A glutamate on one of the target's helices stood out in the starting complex, ringed by arginines and leucines from the binder. The target was an archaeal PIN domain-containing protein, and the binder a 77-residue helical minibinder. All structures and outcomes here were predicted by computer, and none was measured in an experiment.

Target sequence: MRILLDTSFLLPSLGVEVTGAAEALENLEGNDFYYSKFSILECSWIFISLERKKVAIDMETVEIGLYSIERSYRRVIENAEVFIEALKLRRAGHTDFLDCLLYAISLKEGLKFLSFDAELKKFVRKKGFEDVFLTI

Starting binder: MKELFRFQLLEFLRLYRNGDEEMAEKVGRHFIKTSKPSPRQILFRLRRLAKRFGDDDFEKVLRAFLKIFKEEKKKRK

Modelled complex:
Amino acid sequence: MRILLDTSFLLPSLGVEVTGAAEALENLEGNDFYYSKFSILECSWIFISLERKKVAIDMETVEIGLYSIERSYRRVIENAEVFIEALKLRRAGHTDFLDCLLYAISLKEGLKFLSFDAELKKFVRKKGFEDVFLTI
Amino acid sequence: MKELFRFQLLEFLRLYRNGDEEMAEKVGRHFIKTSKPSPRQILFRLRRLAKRFGDDDFEKVLRAFLKIFKEEKKKRK
């Protein structure tokens, strides 16, 4: 399978604990994992937020983690069709545009979406969007 | 905590099996330095990963990690 990793599955490489992420990736070992630069940007925002809350994460851990992500997973290349689809989800009522982008990447690139986001999953089903979520 | 330990060990194994031994070593050394895992934690987790992956080369990866572990422990005397 070709699987897009949500931001939650990249954060542990940077030293941020996410319950269930390791087990999910262990169970999916042998598949092709992908990531988006938008998730890297979101990781950066989360790191900045944690610094404001004085949560100690050293910069060496972040540096090594970013290189590890680039070497472990394949980067998706986003195009206009991805943004157009993400805007359709946004206008249909899903306000988190990064979630909309990750969904749109999964749809347009033919990837299964690995995510803990139950609200996004319910939203796409309720509004009749294609369910790209990987069942774990 | 235990989730980061588990995740970072998985990262090491993936990088090593993919032939990126240089990056795997960096990940492994940093993980040992920052998380300071006990020998018991390492052996328990490595045995579970060996069973799950079923890779004939997995024993070589285990030995590579244990070599790095011993080297980092010596530096901390």

Each mutant was made by swapping binder residues in the baseline, the best design up to that point. Its swaps were carried forward only if it ranked higher.

The first mutant combined L15K and R52I. In helix 1, Leu15 had rested against target Arg71 and Ser72; in helix 3, Arg52 had a salt bridge to target Glu26 and a hydrogen bond to Asn27. Computed binding went down. Lys15 hydrogen-bonded to target Ser68 and Ser72, while Ile52 merely touched Glu26 and Glu29. Losing either the leucine's packing or the arginine's charge pair could have been responsible.

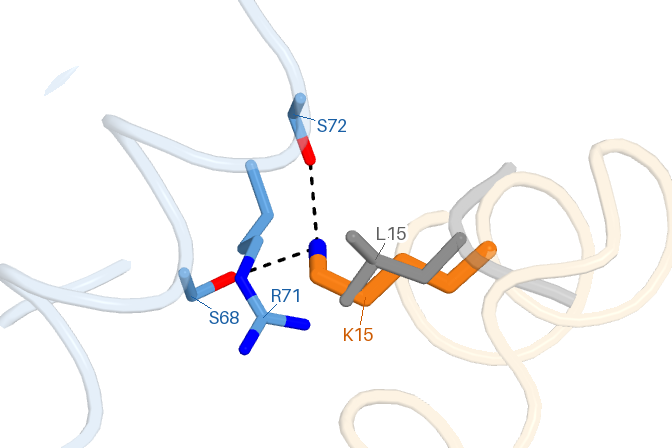
L15K beside target Ser68, Arg71 and Ser72, with the old side chain gray, the new one orange and target residues blue. Throughout, dashed lines are the polar contacts of just the one model drawn; the text counts only contacts that most of the models share.

F7Q and E11M both changed helix 1. Phe7 had nestled among target Pro12, Ser13, Ala21, Ala22 and Leu25, and Glu11 had hydrogen-bonded to target Ser13 and Ser68. The mutant ranked lower. Gln7 hydrogen-bonded to target Ser13 and Tyr73 but left the alanines and leucine, while Met11 reached target Ser68, Ile69, Ser72 and Tyr73. The lost hydrophobic packing of Phe7 probably outweighed anything methionine added.

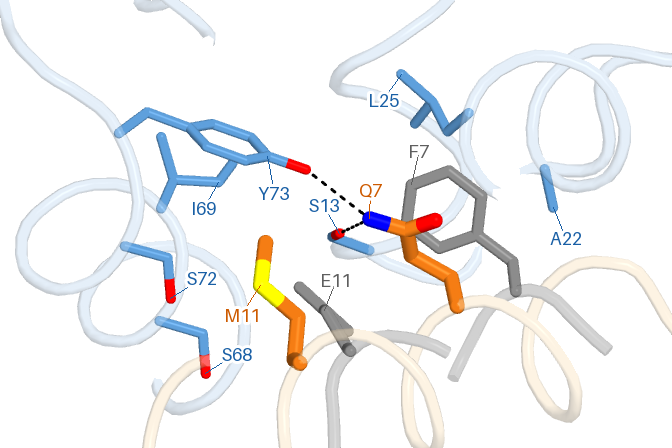
F7Q and E11M with target Ser13, Ala22, Leu25, Ser68 and Tyr73.

Next came L4T and R6A in helix 1. Leu4 had touched target Pro12, Gly15 and Glu17; Arg6 had lain along target Ala22 and Glu23 and paired with Glu26. Computed binding fell. Thr4 kept the leucine's partners and hydrogen-bonded to target Glu17, but Ala6 hardly reached the surface, making the shortened arginine the likelier cause.

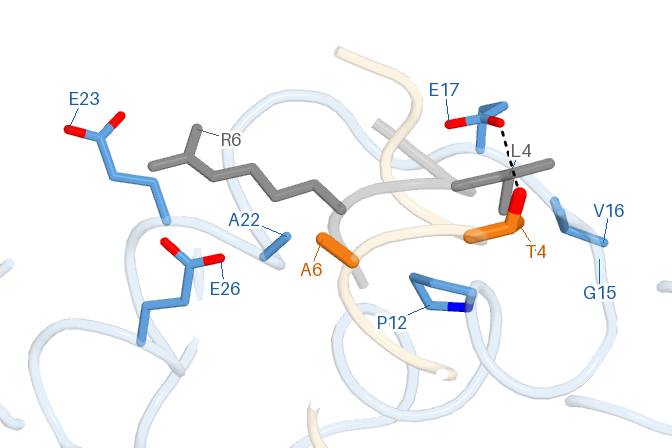
L4T and R6A with target Pro12, Glu17, Ala22, Glu23 and Glu26.

R14M, N18L and D20Y spanned the end of helix 1 and the following loop. Arg14 had paired with target Glu29 and leaned on Phe33 and Tyr73, Asn18 had grazed target Ser72, and Asp20 had paired with target Arg71. This mutant ranked far lower. It could not be placed reliably on the target, perhaps because both charged residues were removed together.

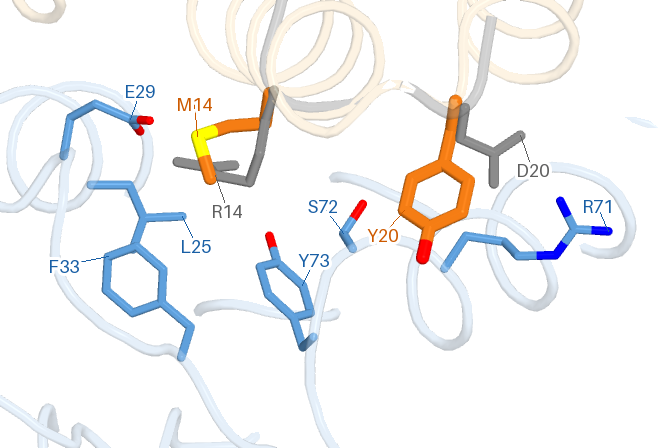
R14M and D20Y laid onto the baseline's pose, near target Glu29, Phe33, Arg71 and Tyr73.

Another mutant carried R6Q, Q8E and R52E. Both arginines had formed salt bridges with target Glu26, whereas Gln8 had only brushed target Pro12. Computed binding declined. Gln6 hydrogen-bonded to target Glu26, and neither new glutamate found a lasting partner. Making the binder more negative probably suited this acidic patch poorly.

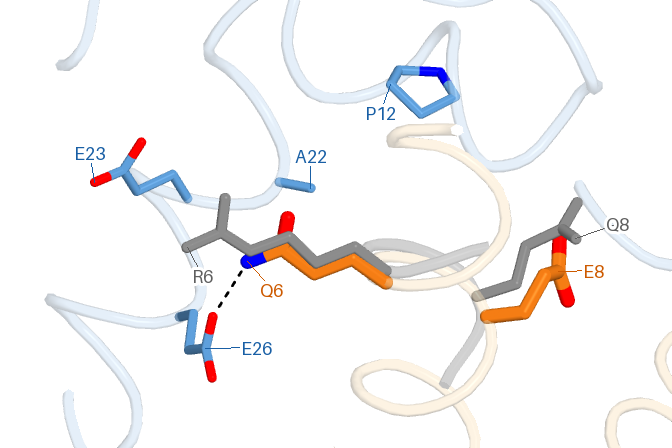
R6Q and Q8E with target Pro12, Ala22, Glu23 and Glu26.

K33R replaced a helix 2 lysine that had paired with target Glu60. The ranking was essentially unchanged. Arginine made the same salt bridge, suggesting that either positive side chain served.

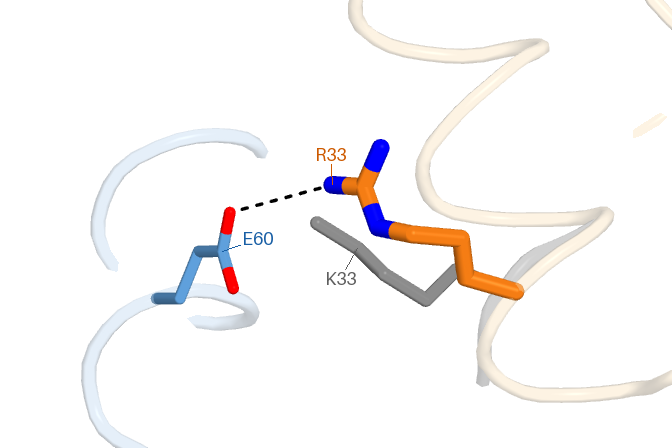
K33R beside target Glu60.

K33R then returned alongside E11F and K51R. Glu11 had hydrogen-bonded to target Ser13 and Ser68, Lys33 had paired with target Glu60, and Lys51 in helix 3 had no regular partner. Computed binding went up, and all three swaps entered the baseline. Phe11 lay against target Ser13, Ser68, Ile69, Ser72 and Tyr73, Arg33 kept the salt bridge, and Arg51 stayed unengaged. A ring plausibly suited this partly hydrophobic patch better than a carboxylate, although the mutant did not isolate that swap.

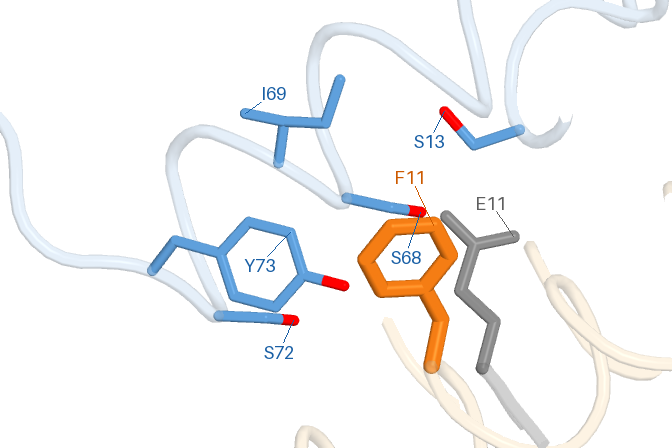
E11F among target Ser13, Ser68, Ile69, Ser72 and Tyr73.

R6H, R17E and D20S followed. Arg6 had paired with target Glu26 and Asp20 with target Arg71, while Arg17 in helix 1 had no persistent contact in this baseline. Computed binding dropped steeply, and no dependable bound arrangement emerged. Lost salt bridges and added negative charge near an acidic surface may both have contributed.

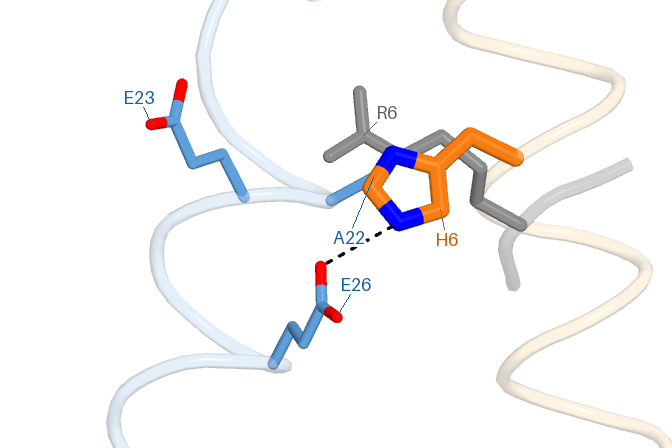
R6H near target Ala22, Glu23 and Glu26.

F11L alone replaced the ring that spanned target Ser13, Ser68, Ile69, Ser72 and Tyr73. It ranked below the baseline. Leu11 reached only target Ser68, so hydrophobicity alone seemed insufficient, and the ring's breadth probably mattered.

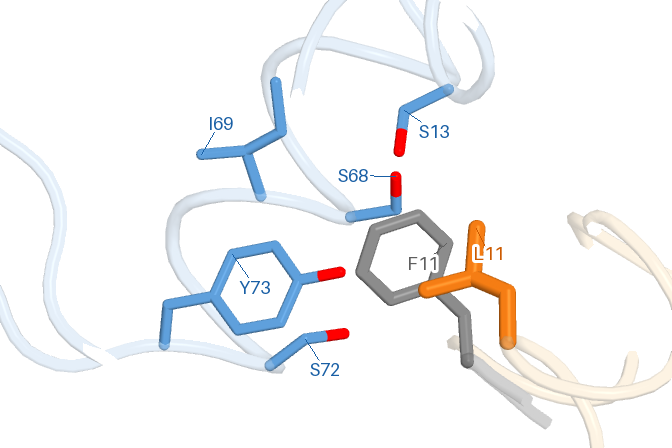
F11L among target Ser13, Ser68, Ile69, Ser72 and Tyr73.

E3I was combined with R14M. Early in helix 1, Glu3 had hydrogen-bonded to the backbone of target Gly20 and Ala22, despite lying near the like-charged Glu17. Arg14 had paired with target Glu29, touched Phe33 and Ser72, and bonded to the backbone of Asn31. The ranking fell sharply, and the binder's placement became uncertain. Both swaps removed side-chain hydrogen bonding, a possible cause, but their effects could not be separated.

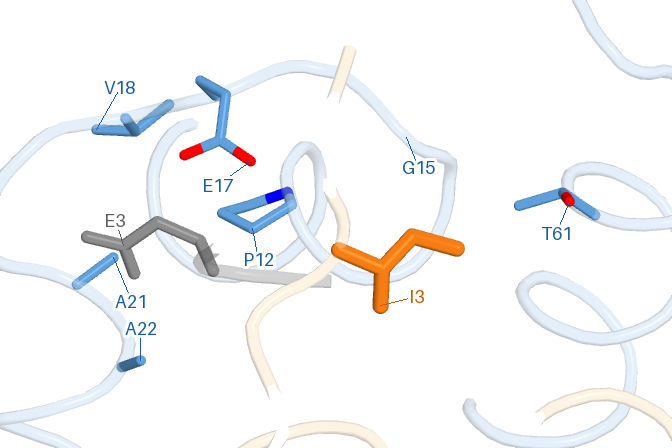
E3I laid onto the baseline's pose, near target Glu17, Val18 and Ala22.

R14K changed only the arginine that met target Glu29, Asn31, Phe33 and Ser72. Computed binding held about level. Lys14 retained just the contact with target Ser72, so the salt bridge to Glu29 appeared dispensable, at least while the side chain stayed long and positive.

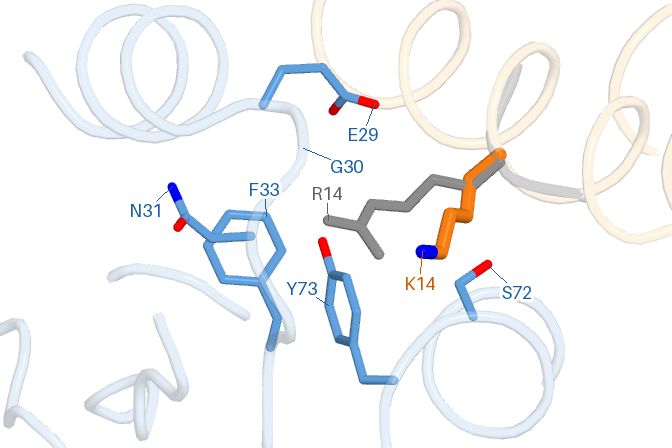
R14K with target Glu29, Asn31, Phe33 and Ser72.

R14G, R33A and L49V altered each helix. Arg14 had paired with target Glu29 and Arg33 with target Glu60, and Leu49 had touched target Glu26. The mutant ranked far below the baseline, with no trustworthy placement. Smaller side chains and less positive charge were plausible causes, and glycine might also have loosened helix 1.

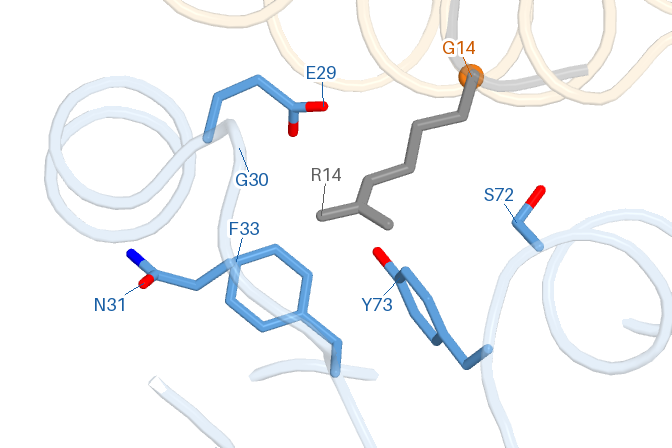
R14G laid onto the baseline's pose, near target Glu29, Phe33 and Ser72.

L49F enlarged the helix 3 leucine resting on target Glu26. Computed binding scarcely moved. Phe49 reached target Glu29 as well, and binder Arg48 gained a salt bridge to target Glu26. Extra nonpolar contact with these charged residues apparently offered little.

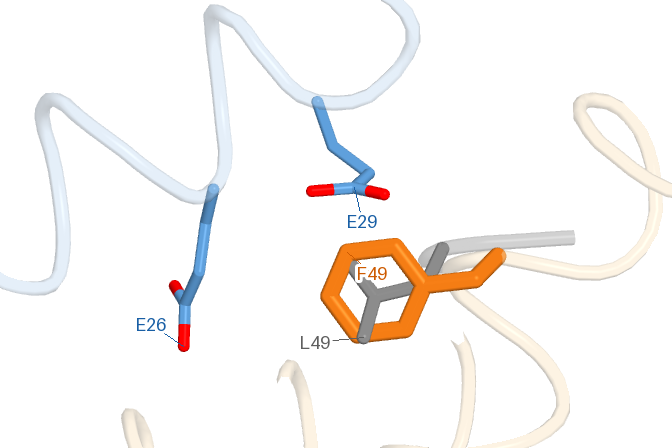
L49F beside target Glu26 and Glu29.

D20M, T34N and F53N came together. Asp20 had paired with target Arg71, Thr34 in helix 2 had skimmed target Asp58, and Phe53 in helix 3 had no stable contact in this baseline. The mutant ranked lower. Met20 touched target Arg71 without a charge to offer, Asn34 and Asn53 made little or no contact, and binder Arg33 lost target Glu60. The broken charge pairs may have outweighed a new one between binder Arg17 and target Glu29.

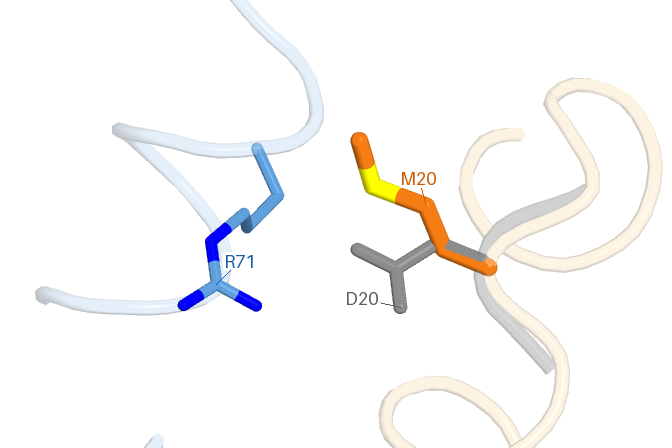
D20M beside target Arg71.

V27H exchanged a helix 2 valine that sat against target Ile64. Computed binding went down by a large margin. His27 hydrogen-bonded to target Ser68 instead, and contacts shifted as far away as binder Glu3 and Leu4. The bigger, more polar ring probably fitted badly in a snug hydrophobic spot.

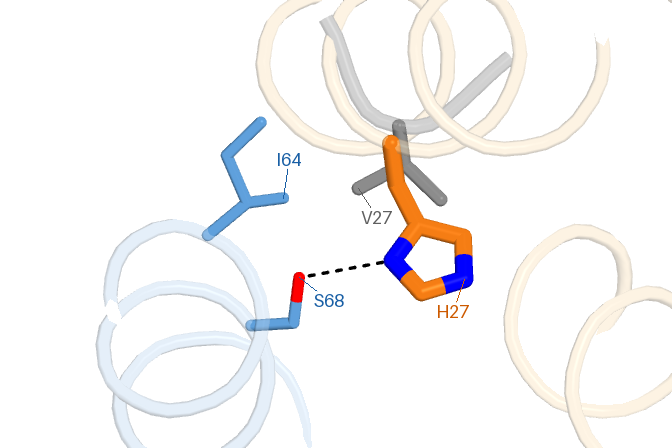
V27H with target Ile64 and Ser68.

In helix 3, R45L replaced an arginine paired with target Glu26. The mutant ranked about even with the baseline. Leu45 made only glancing contact, but binder Arg48 took up a salt bridge to the same glutamate, which may have compensated.

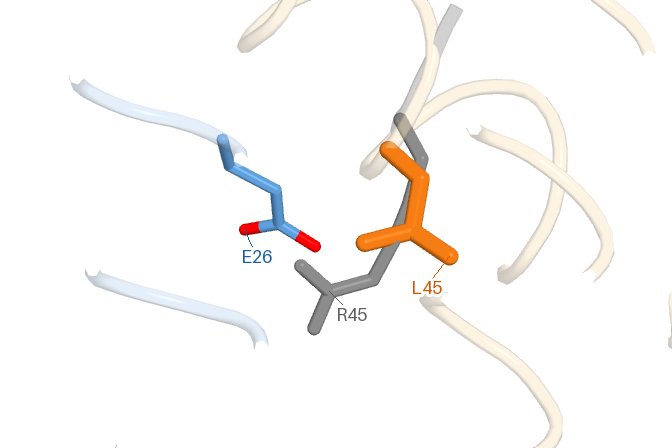
R45L beside target Glu26.

K2F and R45Y changed Lys2, which grazed target Glu17 from the start of helix 1, and the same arginine paired with target Glu26. Computed binding decreased. Phe2 remained peripheral, Tyr45 found no consistent partner, and binder Glu3 and Arg52 lost hydrogen bonds involving backbone atoms. Binder Arg48 gained no replacement salt bridge here, possibly explaining the difference from R45L.

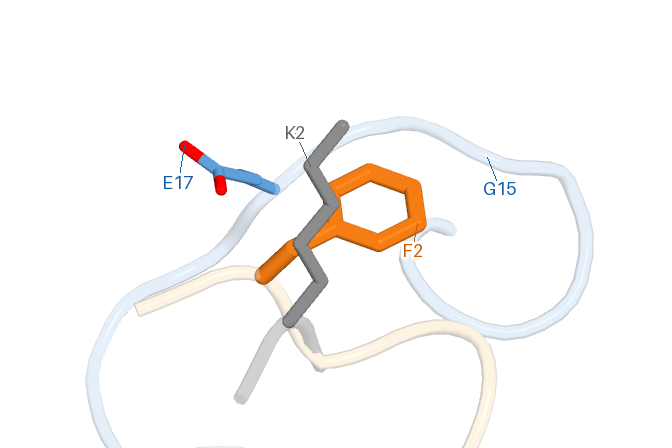
K2F near target Gly15 and Glu17.

M23F replaced a helix 2 methionine that touched only target Tyr67 in this baseline. The mutant ranked higher and became the baseline. Phe23 covered target Tyr67, Ser68 and Arg71, and its flat, rigid ring likely matched that helix face better than a flexible chain.

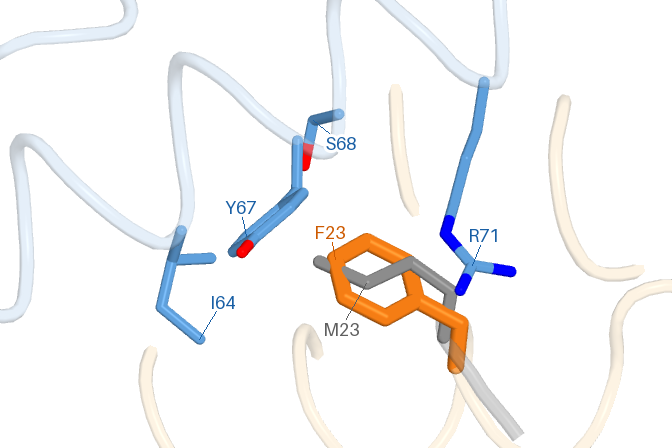
M23F with target Ile64, Tyr67, Ser68 and Arg71.

L10M was paired with F31V. Leu10 in helix 1 had lain against target Leu25, Glu26 and Glu29, while Phe31 in helix 2 had no sustained target contact. Computed binding rose, and both swaps were kept. Met10 had the same partners and Val31 stayed off the target, though binder Arg14 gained target Ser72 and Tyr73, and binder Leu49 gained target Glu29. Subtle repacking was possible, but the contacts did not clearly explain the gain or single out either swap.

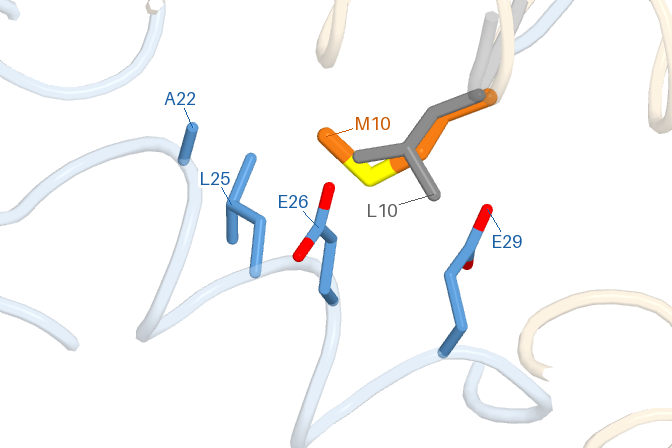
L10M with target Ala22, Leu25, Glu26 and Glu29.

That mutant was the best design overall. Carrying L10M, E11F, M23F, F31V, K33R and K51R, it ranked far higher than the start, and its interface was predicted with confidence.

Final binder: MKELFRFQLMFFLRLYRNGDEEFAEKVGRHVIRTSKPSPRQILFRLRRLARRFGDDDFEKVLRAFLKIFKEEKKKRK

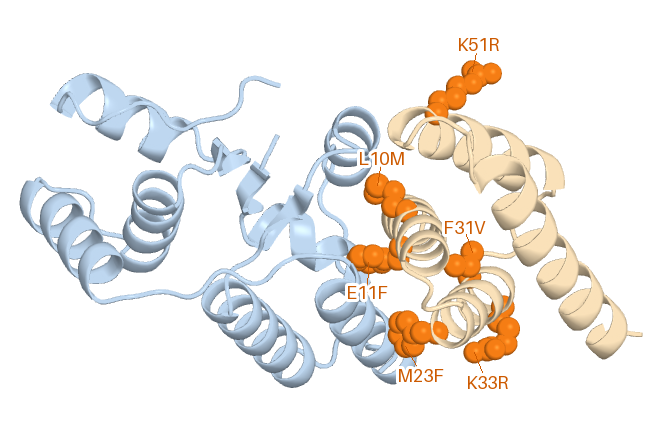
The whole final complex, with the target pale blue, the binder pale orange and side chains that differ from the start as orange spheres.

Against this target, the predictions favored an aromatic center: binder Phe7 against target Phe9, Pro12, Ala22 and Leu25; binder Phe11 against target Ile69 and Tyr73; and binder Phe23 across target Tyr67, Ser68 and Arg71. Single swaps supported phenylalanine over leucine at position 11 and over methionine at 23, and strongly supported small, nonpolar valine over histidine at 27. Binder Met10 supplied further hydrophobic contact with target Leu25.

Around that center, the predictions favored complementary charges: binder Arg6 and the helix 3 arginines toward target Glu23 and Glu26, arginine or lysine at binder positions 14 and 33, and binder Asp20 opposite target Arg71. Much of this evidence came from combined swaps, and an individual salt bridge could be spared. The changes to avoid, by these predictions, were making the hydrophobic center more polar, shrinking its rings, and removing several of the surrounding charges at once.